Client: An exposed phenylalanine stands out on a helix of my target, the protein component of bacterial ribonuclease P, beside a sheet edge and a basic patch.

Target: MRNTYPKREKLKSKKRIERLFEEGRSVKSYPLRMVYLPEELSPETQDLRLQAQVGVSISKRNFKLAVHRNRIKRLMREAYRLNKGVIDTKGTTFVMLIIYTGREELTQHEVSKAMVKLLKRFNDAITPS

Starting minibinder: DEEFEFEFDEKEMMGSEEFQRLFRMYLEYYGLNLEEMSEDEYEEAVLFTIAVIFLLKAMENEQ

Computed backbone of the complex, before any changes:
Amino acid sequence: MRNTYPKREKLKSKKRIERLFEEGRSVKSYPLRMVYLPEELSPETQDLRLQAQVGVSISKRNFKLAVHRNRIKRLMREAYRLNKGVIDTKGTTFVMLIIYTGREELTQHEVSKAMVKLLKRFNDAITPS
Amino acid sequence: DEEFEFEFDEKEMMGSEEFQRLFRMYLEYYGLNLEEMSEDEYEEAVLFTIAVIFLLKAMENEQ
Repeated sequence: MRNTYPKREKLKSKKRIERLFEEGRSVKSYPLRMVYLPEELSPETQDLRLQAQVGVSISKRNFKLAVHRNRIKRLMREAYRLNKGVIDTKGTTFVMLIIYTGREELTQHEVSKAMVKLLKRFNDAITPS
Repeated sequence: DEEFEFEFDEKEMMGSEEFQRLFRMYLEYYGLNLEEMSEDEYEEAVLFTIAVIFLLKAMENEQ
């Protein structure tokens, strides 16, 4: 009766999942949504100024052609790089998953404006009141 | 900052056992009733569940 691997994995997985629900937060600024979670820094990230691990993502449902999805992901990465200076995580590293939820491919300028608003909302959300 | 990318198909994800388990856990955790959810609540639950799946995969690589 000692099957510890499945039990321990299920309990660990359930606790991790409930922690993600409890600690995970989202902010949005059309066409962007971000889900984020705080994370401890690893030794490999002790280099300067690592505030975030950032994933950009897009649904295949809204954009069937890979060339369009790849361009949108590139726009999101560029918008993040240009505007990440607005956030201050105060020494906490976050994992941030940014999802493009729009149905139309917006311009670089439009994506950048949404990114600024998104990042400011993230910054406000992680600041204790 | 470290950057990564991913893509997803909502239909394929929503058909998976992993999504269905996590989505059910989300509804139970927040006390949500699928039959009474607004469109906005439903979309948030779906997208959050998808995000959790990818966060869990990213965190597994730390083991």

Consultant: That is the target's Phe21, which lies against the binder's second and third helices while a binder strand pairs with the sheet edge. All structures and binding changes here are computed by a prediction model, not measured.

Client: What does the candidate D1Y+E3Y+E7W+V52W do?

Consultant: It is expected to be a far weaker binder. The binder's acids at positions 1, 3 and 7 give up salt bridges to target Lys84, Arg81, Arg69 and Lys73, and strand pairing frays. Aromatic packing may be a poor substitute on this basic surface, though Trp52, against target Leu20 and Phe21, could also be responsible.

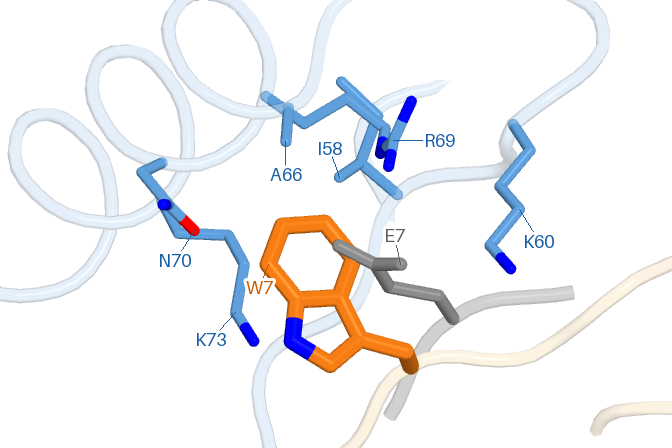
E7W near target Arg69, Asn70 and Lys73, with the old side chain gray, the new one orange and target residues blue. Dashes in these pictures mark polar contacts in a single prediction; the discussion ignores those that don't recur across predictions.

Client: And A51N+E62D, in the third helix?

Consultant: Predicted affinity falls. Binder Ala51 rests on target Val35, whereas Asn51 meets Leu97 and Ile99, hydrophobic neighbours that probably suit an amide poorly. Binder Asp62 merely trades the target's like-charged Glu39 for its Glu44.

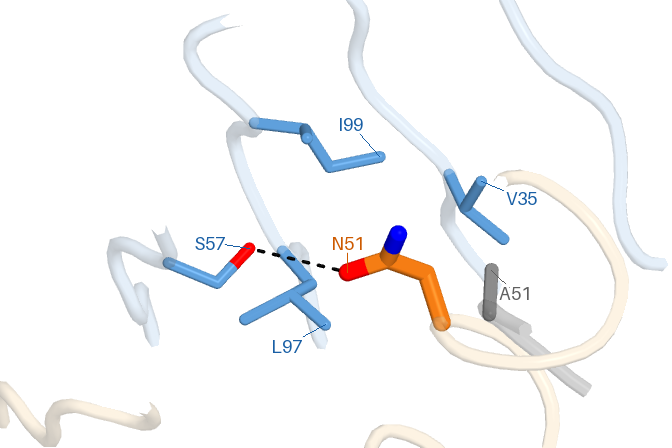
A51N with target Val35, Leu97 and Ile99.

Client: What about M59R+E62Y?

Consultant: Predicted binding holds steady. Binder position 59 exchanges packing on target Leu37 for a salt bridge to Glu39, but approaches the positive Arg16. Binder Tyr62 swaps a repulsion for contact with target Leu50. Gains and costs may cancel.

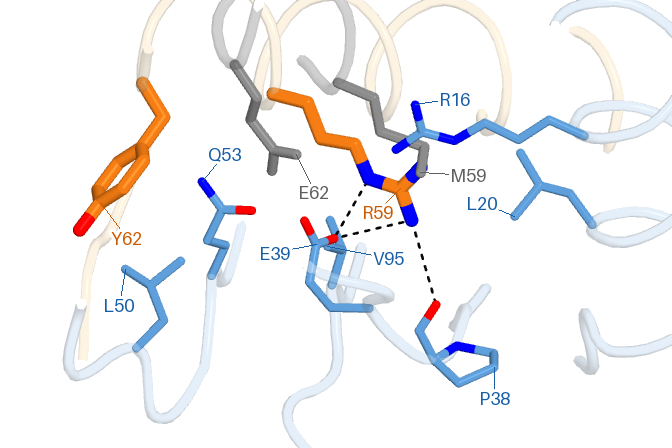
M59R and E62Y with target Arg16, Glu39 and Leu50.

Client: How does E2D+F4V+E60D+E62N fare?

Consultant: Expected affinity is about the same. Binder Asp2 loses its hydrogen bonds, and Val4 loses the ring's packing but keeps backbone pairing with target Val54 and Val56. Binder positions 60 and 62 contribute little contact.

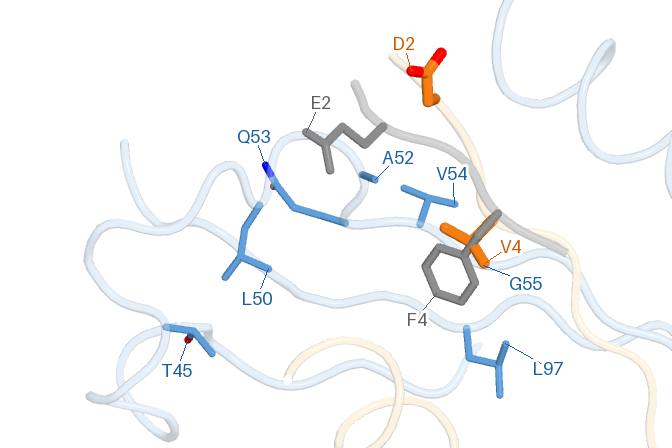
F4V and E2D with target Gln53, Val54 and Leu97.

Client: What happens with D1S+E7D?

Consultant: It is predicted to boost binding and becomes the parent sequence, the design that further mutations build on. On the binder's strand, the shorter Asp7 keeps the salt bridges to target Arg69 and Lys73. Binder Ser1 lets go of target Tyr80 and Lys84, so those contacts look dispensable, but the gain has no obvious explanation.

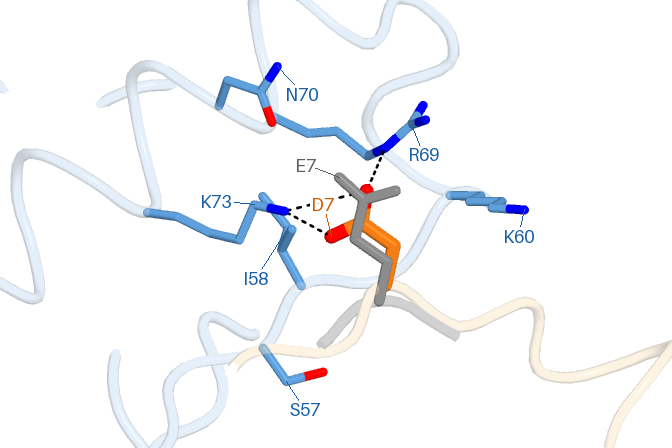
E7D with target Lys60, Arg69 and Lys73.

Client: And S1D+A51K+L55M+E62W?

Consultant: Predicted affinity falls sharply, and the model cannot place the binder reliably. In the parent sequence, Ala51 and Leu55 cover the target's hydrophobic sheet around Val35. Burying a lysine there is a plausible cause, but an untested one.

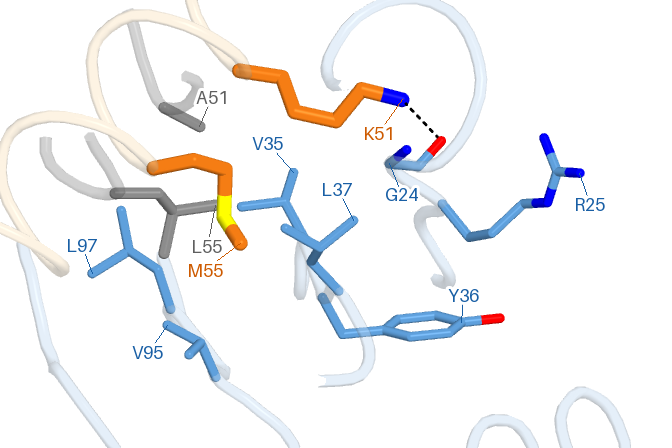
L55M and A51K with target Val35, Leu37 and Leu97.

Client: What does F6Y do alone?

Consultant: It is expected to enhance affinity and is carried forward. This binder strand residue keeps its pairing with target Val56, loses that with Ile58 and adds a backbone hydrogen bond to Ser57. Neighbouring binder Phe4 gains contact with target Leu97. The new hydroxyl shows no partner, so the benefit may be indirect.

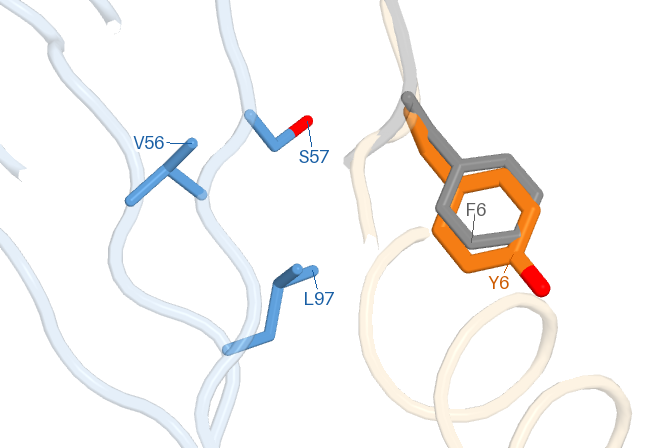
F6Y with target Val56, Ser57 and Leu97.

Client: What about E2V+Y29M?

Consultant: This is a better predicted binder and the new parent sequence. Binder Glu2 only grazes the target, whereas Val2 settles against Val54, Gly55, Val56, Arg77 and Tyr80, a largely nonpolar spot that probably welcomes it. In the second helix, binder Met29 retains the tyrosine's contacts with target Phe21 and Glu22. Either mutation could contribute.

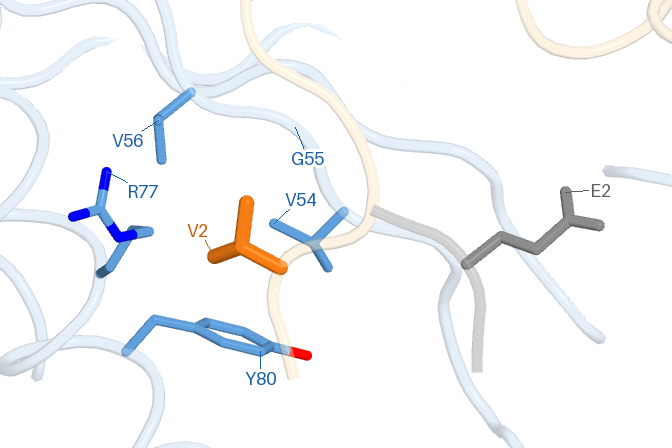
E2V, with the old binder laid onto the new pose, near target Val54, Val56, Arg77 and Tyr80.

Client: And V2F+F4L?

Consultant: It is predicted to diminish binding greatly. Binder Phe2 reaches most of valine's partners, while Leu4 sheds the packing on target Gln53, Val54, Gly55, Val95 and Leu97. Since valine at position 4 was tolerated in an earlier combination, losing the ring may not be the whole explanation.

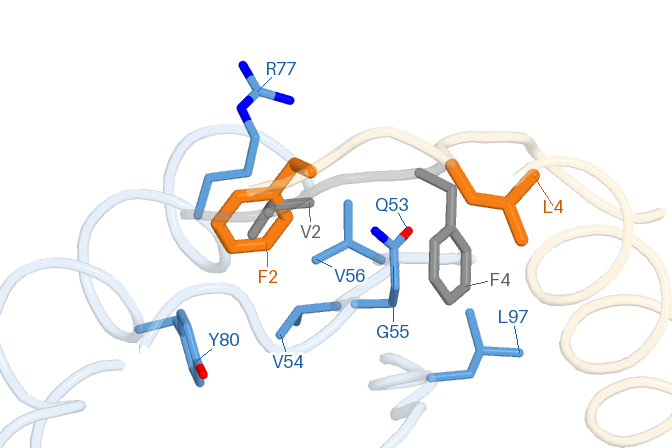
V2F and F4L with target Val54, Tyr80 and Leu97.

Client: How does E10G+E44K compare?

Consultant: It is a much poorer predicted binder. Gly10 loses the hydrogen bond to target Ser59 and may loosen the binder's first helix. Lys44, in its third helix, puts a positive charge against target Arg33. Both could hurt.

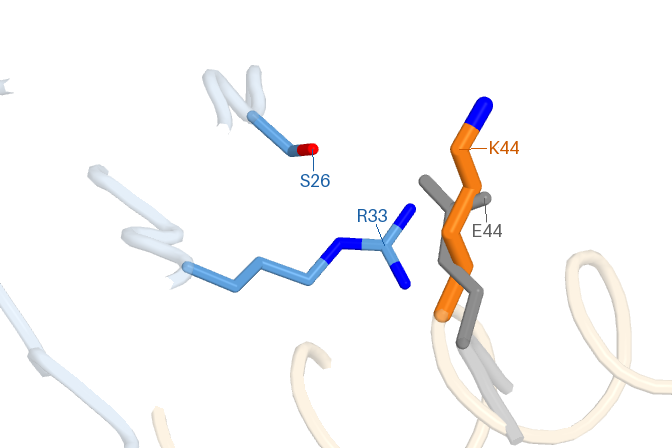
E44K, with the old binder laid onto the new pose, near target Ser26 and Arg33.

Client: What about L55I?

Consultant: Predicted affinity is essentially unchanged, so the parent sequence stays. Isoleucine touches less of the target's sheet than leucine but still covers Leu37, Val95 and Leu97, which seems sufficient.

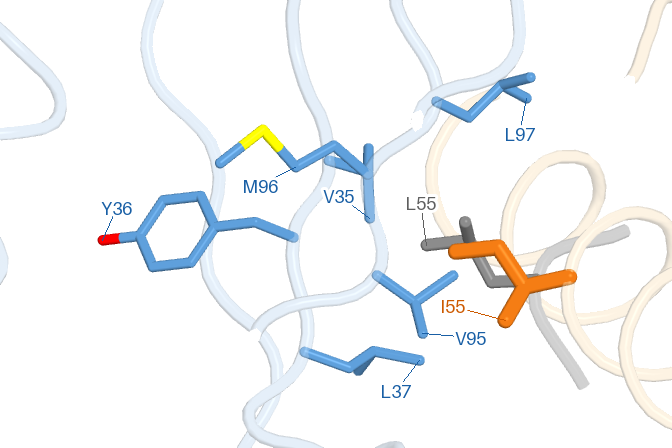
L55I with target Val35, Leu37, Val95 and Leu97.

Client: And E10Q?

Consultant: This candidate is expected to be a weaker binder. Glutamine is about the size of glutamate, yet the hydrogen bond to target Ser59 fades. That suggests the charge matters, perhaps also because target Arg61 is nearby.

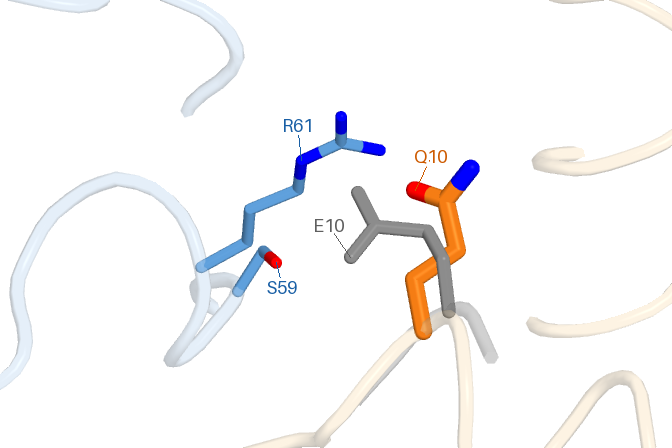
E10Q with target Ser59 and Arg61.

Client: What comes of E3N+M25L+L55I+E62Q?

Consultant: Predicted affinity rises, making this the parent sequence. Binder Asn3 trades a hydrogen bond to target Gln53 for an extra one to the Val54 backbone, and the previously idle position 62 now touches Gln53. Binder Leu25 stays on target Glu18 and Phe21, while Ile55 matches leucine's contacts. Since L55I alone was neutral, the gain probably involves the other mutations.

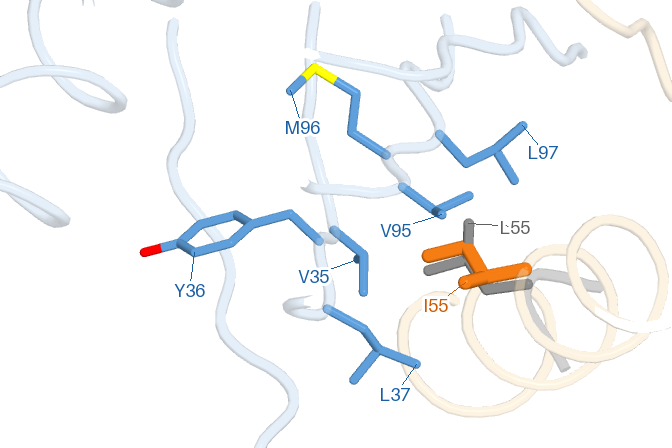
L55I with target Val35, Tyr36, Leu37, Val95, Met96 and Leu97.

Client: And V52A+L56N?

Consultant: The pair is expected to reduce affinity. Binder Ala52 still reaches target Phe21, but Asn56 leaves Ile17 and Leu20 to hydrogen-bond with Ser13 and Arg16. Those bonds probably fail to repay the lost hydrophobic cover, though the smaller alanine may also cost something.

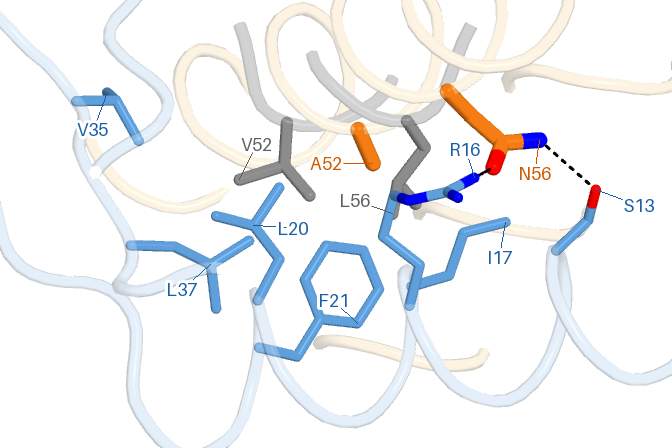
L56N and V52A with target Ser13, Arg16, Ile17, Leu20 and Phe21.

Client: What does F54L do?

Consultant: Expected binding stays level, and the mutation is not kept. Either residue at this third-helix position rests on target Leu97, so a ring seems unnecessary.

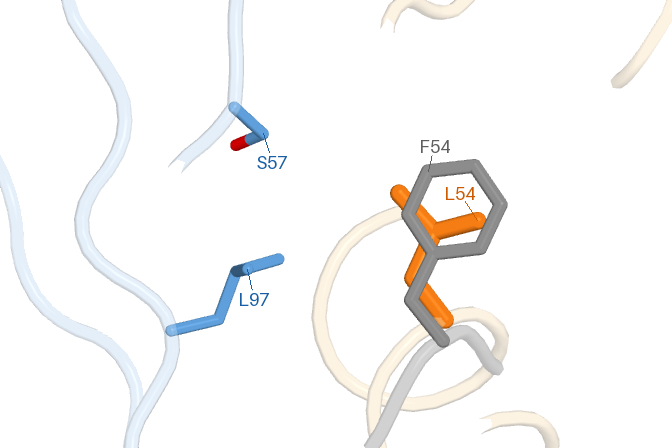
F54L with target Ser57 and Leu97.

Client: And Y6N+E44Q?

Consultant: No real shift in affinity is predicted, so the parent sequence stands. Binder Asn6 keeps tyrosine's backbone bonds to target Val56, Ser57 and Ile58. Binder Gln44 goes from packing on target Arg33 to hydrogen-bonding with it and Ser26.

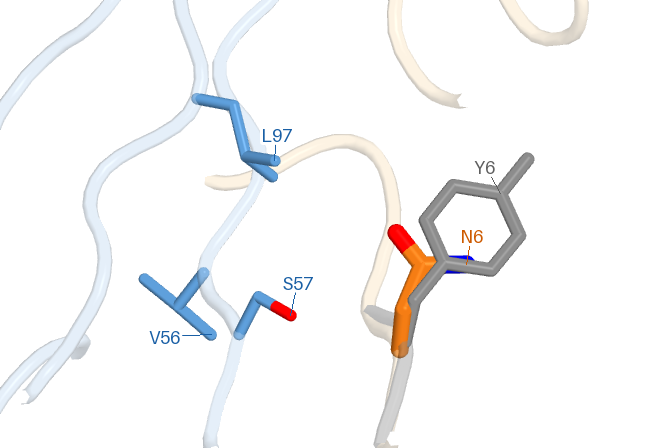
Y6N with target Val56, Ser57 and Leu97.

Client: Which design is best overall?

Consultant: The one carrying D1S+E2V+E3N+F6Y+E7D+M25L+Y29M+L55I+E62Q. It is expected to be a far stronger binder than the start, and its interface is modelled with confidence.

Final design: SVNFEYDFDEKEMMGSEEFQRLFRLYLEMYGLNLEEMSEDEYEEAVLFTIAVIFILKAMENQQ

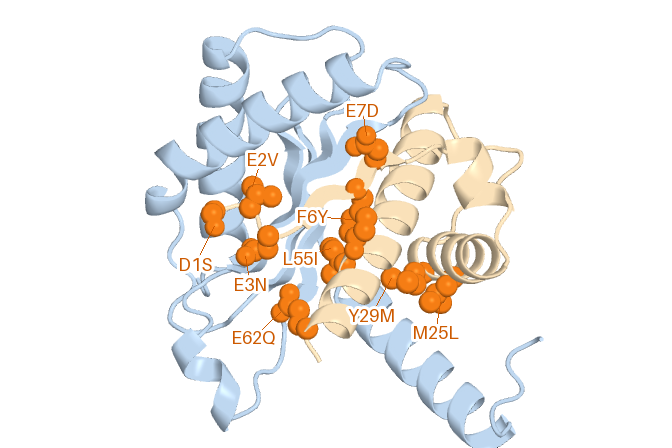
The final complex, with the target pale blue, the binder pale orange and side chains that differ from the start as orange spheres.

Client: What does this target want from a binder?

Consultant: The predictions favor a strand, binder residues 3 to 8, paired along target Val54 to Lys60, with valine just before it and phenylalanines at 4 and 8 on the sheet. They favor acids at binder positions 5 and 7, facing target Arg69, Lys73 and Arg77, and glutamate at 10 beside Ser59.

They also favor hydrophobic cover: binder positions 22, 25, 26, 29, 48 and 52 around target Phe21, leucine at 56 on Ile17 and Leu20, and alanine at 51 with leucine or isoleucine at 55 on the sheet. Avoid neutralizing binder Glu10. On less direct evidence, since these mutations came in groups, avoid polar residues at 51 or 56, lysine facing target Arg33, and bulky aromatics at 2, 7 or 52.